The surface covered by this binder lay on the Ig-like V-type domain of zebrafish (Danio rerio) Nectin 1b. It combined a stretch of strands, rich in small and polar side chains, with neighbouring loops that offered an aromatic ring, a proline and a lysine. The binder was a nanobody of 117 residues, whose three variable loops are called CDR1, CDR2 and CDR3. All structures and binding effects described here came from computation, not from measurement.

Target sequence: GDTVELKCLFINGKPPVKISQVTWQKLINGTKQNVAIANPALGVSVLTPFKDRVSFKHPAVRQRTPSSLEDTTIVFSSLRLSDEAAYICEYTTFPAGNRENMVNLT

Starting nanobody: EVQLVESGGGLVQPGRSLTLSCAASGSTDTWYEDGWYRQAPGKQRELVAAKDDTLTYYADSVKGRFTISRDNAKNSIYLQMNSLRPEDTALYYCARRLFDAPMETYWGQGTQVTVSS

The two are predicted to dock like this:
């Protein structure tokens, strides 16, 4: 039943790039399962097995501003043993780019 | 599933213009970025121009000469290429990056542009 944060921070360079979307995924046996998606043009989505237990830490992510995606830390509430896995936060940037960070939940 | 078909390539003299077209089929509810890439023989494929609903990008080598546009009603992407140079000679591809998970890029088969005296 514990609460944990999975942190994801994008550090921009010069010139700065625009973050179009951040996608959180859980790795299960080499397969990626979507956890949460944030896109300022579309809003936020937390997918079914994680609904009600996962949220974005910062309210600015839900406010759909472009700069809100530089910190898309998610919070797990009511932790389960089945939540233990590697998680990926993927930043999709414009133009034609993406970056990934991997965070282990143990 | 997205399918992309390019057209409009050809042989042109330096200084002339061409318009490339890319017809997309298939629909998606997700965010996407459209782009034009090119690949000359023996070189890596490079991004030339990209566009989503709000942003537009051009490579430095084509700024001021090339213009990307979209016609959402026809699900089509265009590249207006003005003041063509021999170094623009390449196979040109349109691409659509869907922001699904996993993220997928769909490519056309390409249209050849040759700029030669």
């Amino acid at each position: 039943g514990d609460t944990v944060e999975l942190k994801c921070l994008f550090i921009n360079g010069k010139p700065p790039v625009k973050i179009s979307q951040v996608t959180w995924q859980k790795l299960i046996n080499g397969t990626k399962q979507n956890v949460a998606i944030a896109n300022p043009a579309l809003g936020v989505s937390v997918l079914t097995p994680f609904k009600d237990r996962v949220s974005f830490k910062h309210p600015a992510v839900r406010q759909r501003t472009p700069s809100s995606l530089e910190d898309t830390t998610i919070v797990f509430s009511s932790l389960r043993l089945s939540d233990e896995a590697a998680y990926i936060c993927e930043y999709t940037t414009f133009p034609a780019g993406n970056r990934e960070n991997m965070v282990n939940l143990t | 599933e997205v399918q992309l078909v390019e057209s409009g390539g050809g042989l042109v003299q330096p200084g002339r213009s061409l318009t490339l077209s890319c017809a997309a089929s298939g629909s998606t509810d997700t965010w996407y970025e459209d782009g034009w890439y090119r690949q000359a023989p023996g070189k890596q494929r490079e991004l030339v121009a990209a566009k989503d609903d709000t942003l537009t990008y051009y490579a430095d080598s084509v700024k001021g000469r090339f213009t990307i546009s979209r016609d959402n009603a026809k699900n089509s992407i265009y590249l207006q290429m003005n003041s063509l140079r021999p170094e623009d000679t390449a196979l040109y591809y349109c691409a659509r990056r869907l922001f699904d998970a996993p993220m997928e890029t769909y490519w056309g088969q390409g249209t050849q542009v040759t700029v030669s005296s």

Residues are numbered sequentially along each chain, without an antibody numbering scheme. In the starting model, much of the nanobody gathered around the target loop containing Phe94, Pro95 and Ala96. Binder residues Glu33, Ala50, Asp52, Leu55 and Tyr57 surrounded Phe94, while Leu47 from the framework rested against Pro95. In CDR3, Arg97 hydrogen bonded to the target backbone at Thr93 and Gly97, and Phe99 lay across target Ser20, Gln21 and Thr92. Trp31 in CDR1 met target Ala41 and Leu42.

Each trial made one or more substitutions in the best design so far, called the reference, and was compared with it.

## Trial 1: L55S and Y57W

The binder was modified through L55S and Y57W, both in CDR2, and its predicted affinity for the target rose. Leu55 had rested against target Lys18 and Phe94; serine kept the Phe94 contact and hydrogen bonded to the lysine. Binder Asp52 also gained a salt bridge to Lys18, and binder Thr54 a hydrogen bond. Trp57 covered target Phe94 and Pro95 as tyrosine had, with a broader ring.

A small polar residue may have let the lysine settle among better partners, and the indole may have improved packing, but their contributions could not be separated. Both substitutions were carried forward.

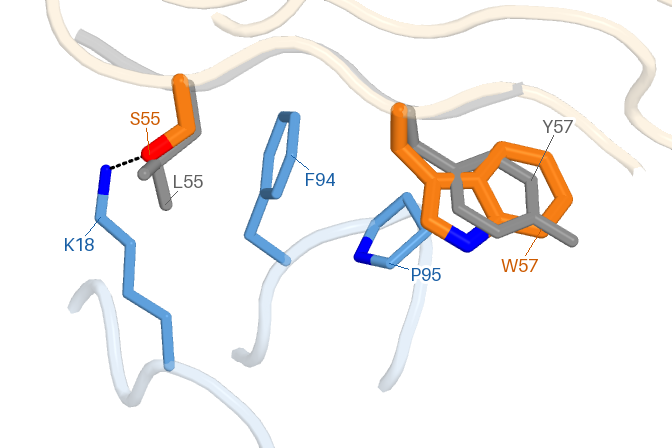
L55S and Y57W beside target Lys18, Phe94 and Pro95, with old side chains in gray, new ones in orange and target residues in blue. The close-ups each come from a single predicted structure, whose polar contacts are dashed; the description keeps to bonds found in a majority of the models.

## Trial 2: R97Y

With R97Y swapped into CDR3, the nanobody ended up a far weaker binder in the prediction. In the reference, Arg97 hydrogen bonded to the backbone of target Thr93 and leaned on Ala96. The tyrosine variant could not be placed reliably on the target, so its contacts were unknown. Arginine carries hydrogen bond donors at the end of a long, flexible chain, an arrangement that a rigid ring probably could not imitate. The reference was kept.

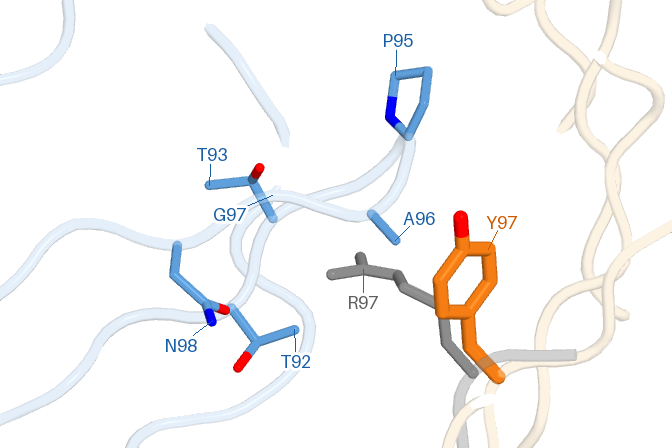
R97Y near target Thr92, Thr93 and the stretch from Pro95 to Asn98.

## Trial 3: D52H and S55T

Judged against the reference, D52H and S55T in CDR2 conferred greatly diminished predicted binding. Asp52 had formed a salt bridge with target Lys18 and Ser55 a hydrogen bond, and both had touched Phe94. No dependable bound arrangement emerged for the variant. Histidine removed the negative charge and threonine added a methyl branch, so lost attraction and crowding were both plausible, though neither substitution could be blamed alone. The pair was dropped.

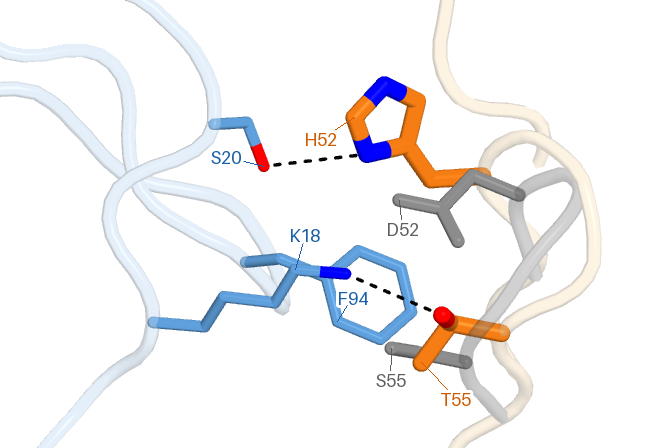
D52H and S55T with target Lys18, Ser20 and Phe94.

## Trial 4: T30S

In this trial, T30S rendered the modelled binder about as sticky toward the target as before. Thr30, in CDR1, had only grazed target Leu42, and serine made no lasting contact. The methyl group that distinguishes them apparently had little to do at the rim of the interface. Thr30 stayed.

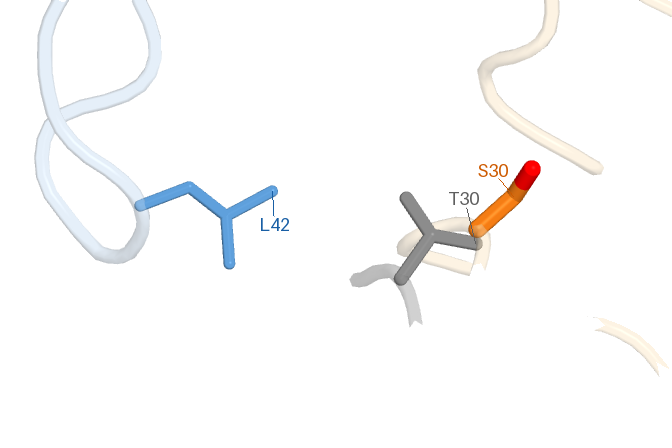
T30S next to target Leu42.

## Trial 5: A101L

Following A101L in CDR3, the complex showed essentially unchanged predicted binding. Ala101 had made a backbone hydrogen bond to target Asn34. Leucine instead laid its side chain against target Thr23, Asn34 and Ile37. The added packing may have merely offset the lost hydrogen bond, a reminder that touching more of a target need not improve a design. The substitution was not retained.

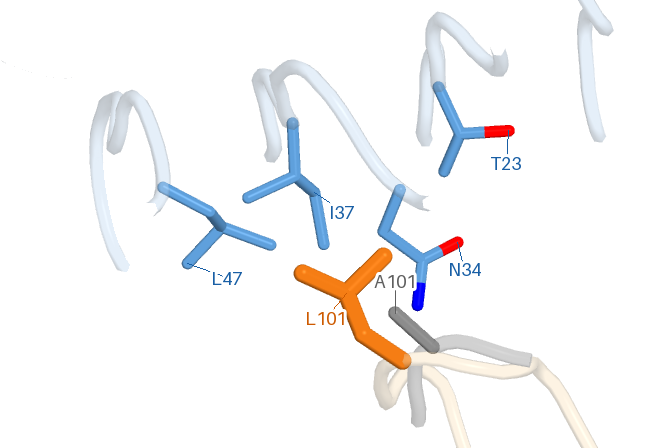
A101L among target Thr23, Asn34, Ile37 and Leu47.

## Trial 6: R97S

For computed binding to the target, R97S was very harmful. It removed the CDR3 side chain that reached the backbone of target Thr93 and lay against Ala96, and the resulting complex was too uncertain to interpret. Serine can donate a hydrogen bond, but it was presumably much too short to span the same gap. Arg97 remained in place.

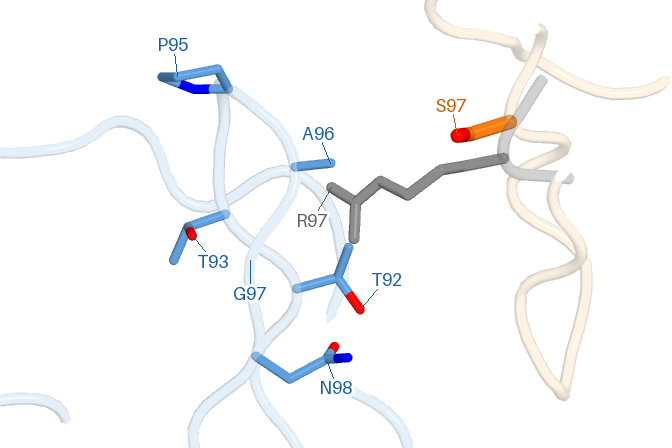
R97S by the target segment that includes Thr93, Ala96 and Gly97.

## Trial 7: A50K and A101G

The binder was altered through A50K in CDR2 and A101G in CDR3, and its predicted affinity fell sharply. Ala50 had sat against target Phe94, while Ala101 had made its backbone hydrogen bond to target Asn34. The variant had no trustworthy position on the target.

A long, charged lysine could have been hard to fit where a methyl group met an aromatic ring. Glycine could in principle keep a backbone bond, but might have loosened the loop. Neither substitution was tested alone, and neither was kept.

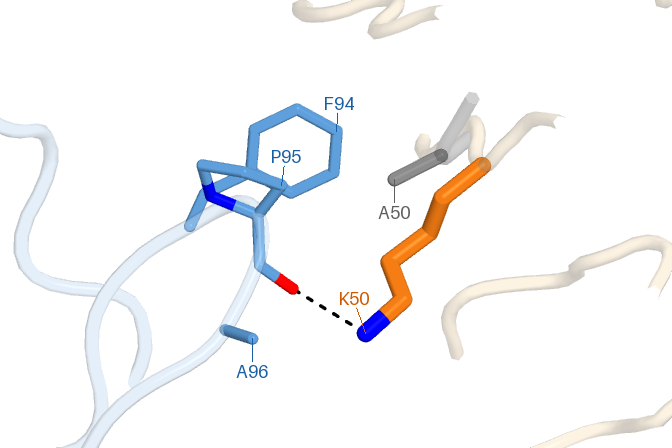
A50K facing target Phe94, Pro95 and Ala96.

## Trial 8: E33M and R97Q

Once E33M and R97Q were swapped in, the design ended up a much weaker predicted binder. Glu33, in CDR1, had touched target Phe94 and Pro95 and hydrogen bonded to the backbone of Ala96. Binder Arg97 had engaged the same segment through Thr93 and Ala96. Methionine gave up the carboxylate, and glutamine was shorter than arginine and uncharged, so either might have weakened the hold on this backbone. No reliable structure was available to show which, and the reference stood.

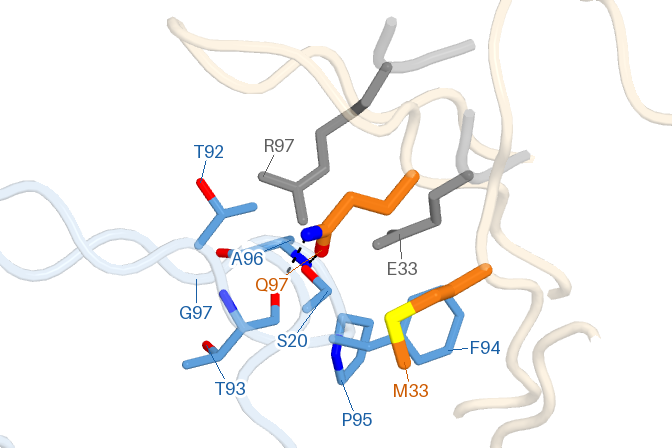
E33M and R97Q with target Ser20 and the stretch from Thr92 to Gly97.

## Trial 9: M103I

Compared with the reference, M103I in CDR3 conferred improved predicted binding. Both methionine and isoleucine rested on target Thr92. Elsewhere, binder Glu33 gained a hydrogen bond to target Ser20 while losing its Pro95 contact and its bond to the Ala96 backbone, and binder Ala50 came against target Pro95.

These exchanges did not clearly explain the gain. One possibility is that isoleucine, being branched and less flexible, had less freedom to lose on binding. The variant became the reference.

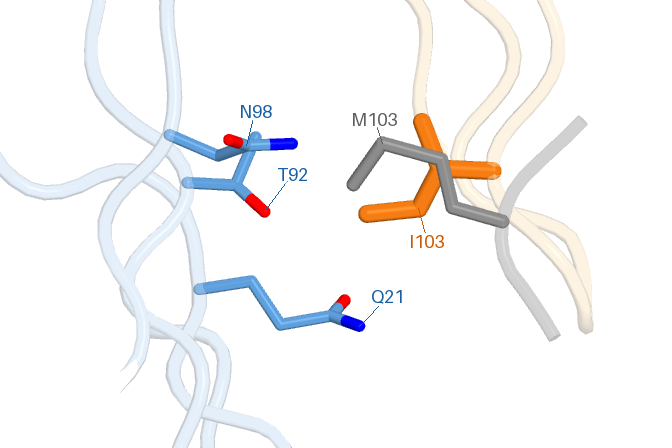
M103I near target Gln21, Thr92 and Asn98.

## Trial 10: R97Q

On its own, R97Q rendered the binder far less sticky toward the target in the model. Where arginine had engaged the Thr93 backbone and Ala96 of the target, glutamine yielded no convincing complex. An amide can donate hydrogen bonds, so the missing quality was probably reach, charge or the shape of the guanidinium group. This suggested that R97Q could have accounted for the result of trial 8, leaving the effect of E33M unknown. Arginine was retained.

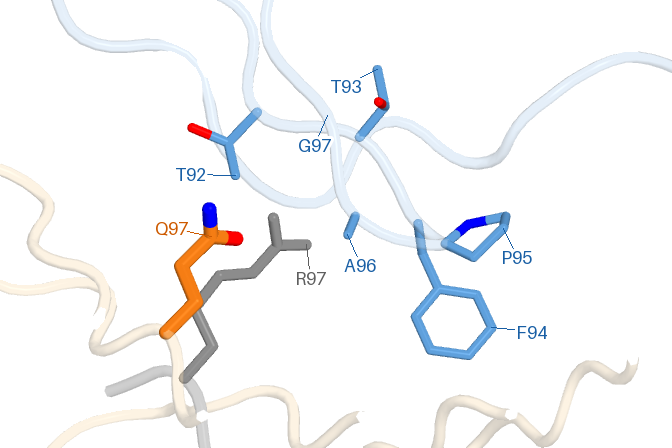
R97Q alongside target residues Thr92 through Gly97.

## Trial 11: F99L

Following F99L in CDR3, the complex showed impaired predicted binding. Leucine touched the same target residues as phenylalanine, namely Ser20, Gln21 and Thr92, so the identity of the partners did not explain the loss. Polar residues still have carbon surfaces to pack against, and a broad, flat ring probably covered them more closely than a smaller, branched side chain. The reference kept Phe99.

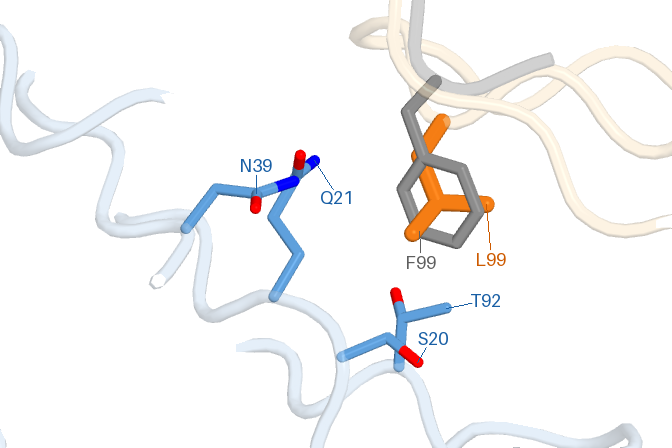
F99L over target Ser20, Gln21, Asn39 and Thr92.

## Trial 12: D100G

For predicted binding, D100G in CDR3 was beneficial. Asp100 had made no persistent contact with the target. Gly100 formed a backbone hydrogen bond to target Gln21, and binder Ile103 now reached Gln21 as well. Glycine allows backbone angles that other residues resist, which may have let the loop settle closer to the strand. Removing a charge that had no target partner might also have helped. D100G was carried forward.

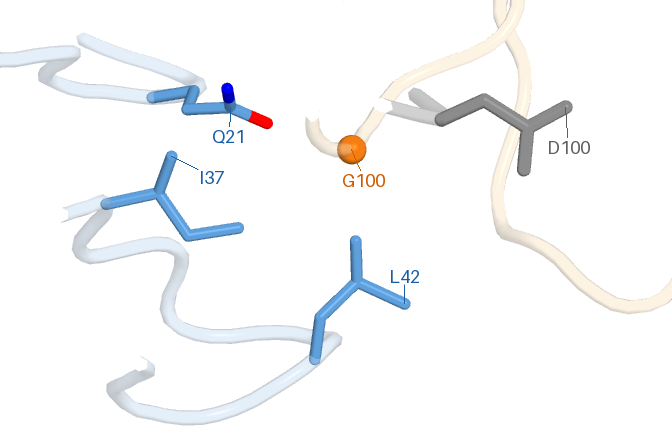
D100G with target Gln21, Ile37 and Leu42, the old binder laid onto the new pose.

## Trial 13: K51S and S55D

The binder was changed through K51S and S55D in CDR2, and its computed affinity held roughly steady. Position 51 only brushed target Phe94, whether lysine or serine. Asp55 preserved the contact with Phe94 and replaced serine's hydrogen bond to target Lys18 with a salt bridge. Because that lysine already paired with binder Asp52, another carboxylate may have gained little beyond the cost of shedding its water. Opposing effects of the two substitutions were also possible. Neither was adopted.

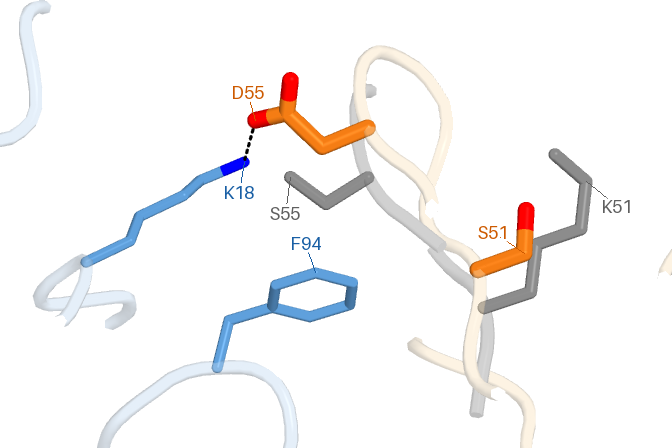
K51S and S55D beside target Lys18 and Phe94.

## Trial 14: F99L and I103V

Swapping F99L and I103V into CDR3 left a binder predicted to be far weaker. Phe99 had covered target Ser20, Gln21 and Thr92, but leucine here kept only Ser20. Valine, a carbon smaller than isoleucine, scarcely reached Gln21 and Thr92. A new contact between binder Ala101 and target Ile37 evidently did not compensate.

Positions 99 and 103 shared a patch of the target, so shrinking both probably left it poorly covered. The loss was larger than for F99L alone, although that trial had used an earlier reference. Both substitutions were discarded.

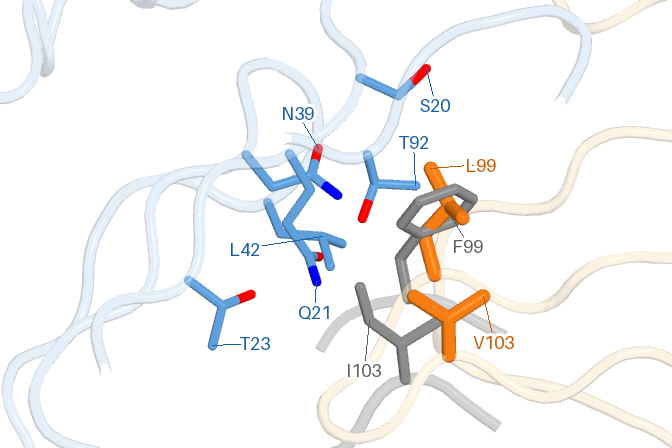
F99L and I103V on the target surface around Ser20, Gln21, Thr23 and Thr92.

## Trial 15: F99G

Set against the reference, F99G conferred severely diminished binding in the prediction. The ring's packing against target Ser20, Gln21 and Thr92 gave way to a glancing touch on Gln21. Together with the leucine result, this suggested that the penalty grew as the side chain shrank. Glycine had suited neighbouring position 100, where aspartate had no steady partner, but here it removed a packing surface. The reference was unchanged.

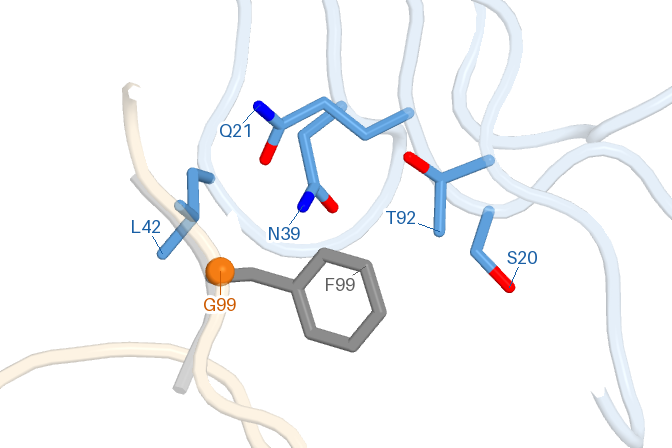
F99G with target Ser20, Gln21, Asn39, Leu42 and Thr92.

## Trial 16: R97A

Here R97A rendered the modelled binder much less sticky toward the target. In this reference, Arg97 hydrogen bonded to the target backbone at Thr93 and Gly97 and lay against Ala96. Alanine's methyl group could form no such bonds, and the variant's placement was unresolved. As with tyrosine, serine and glutamine, the likely problem was the loss of a long, charged donor able to reach backbone carbonyls. The substitution was rejected.

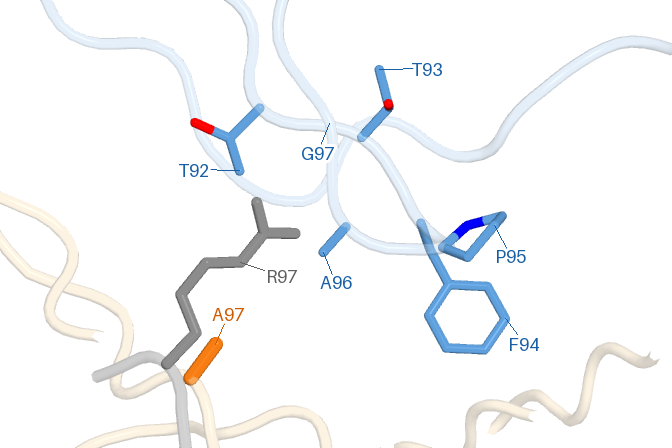
R97A opposite the target segment from Thr92 to Gly97.

## The resulting design and its target

The best design overall was the one from trial 12, carrying L55S, Y57W, D100G and M103I. Its predicted binding was far better than that of the start, and its interface was modelled with confidence.

Final nanobody: EVQLVESGGGLVQPGRSLTLSCAASGSTDTWYEDGWYRQAPGKQRELVAAKDDTSTWYADSVKGRFTISRDNAKNSIYLQMNSLRPEDTALYYCARRLFGAPIETYWGQGTQVTVSS

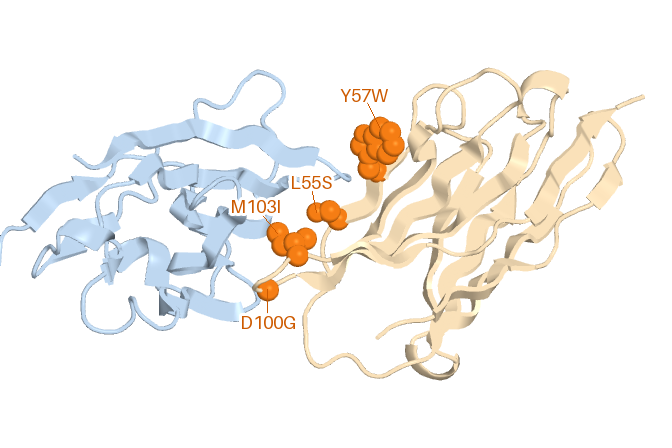
The whole final complex, with the target in pale blue, the binder in pale orange and the side chains that differ from the start as orange spheres.

The predictions most consistently favored arginine at binder position 97, directed at the backbone of target Thr93 and Gly97. Around target Phe94 and Pro95, they favored a close enclosure that included Glu33, a small Ala50 and an aromatic residue at 57, although these positions were only varied in pairs with others. For target Lys18, they favored binder Asp52 supported by small polar neighbours, with serine or aspartate accepted at 55.

On the strands, the predictions favored covering target Ser20, Gln21 and Thr92 with phenylalanine at 99 and isoleucine at 103, while glycine at 100 offered its backbone to Gln21. The single substitutions at 30 and 101 made little difference. The changes to avoid were replacing Arg97, shrinking Phe99 alone or together with Ile103, and, less certainly, adding bulk at 50 or giving up the negative charge at 52.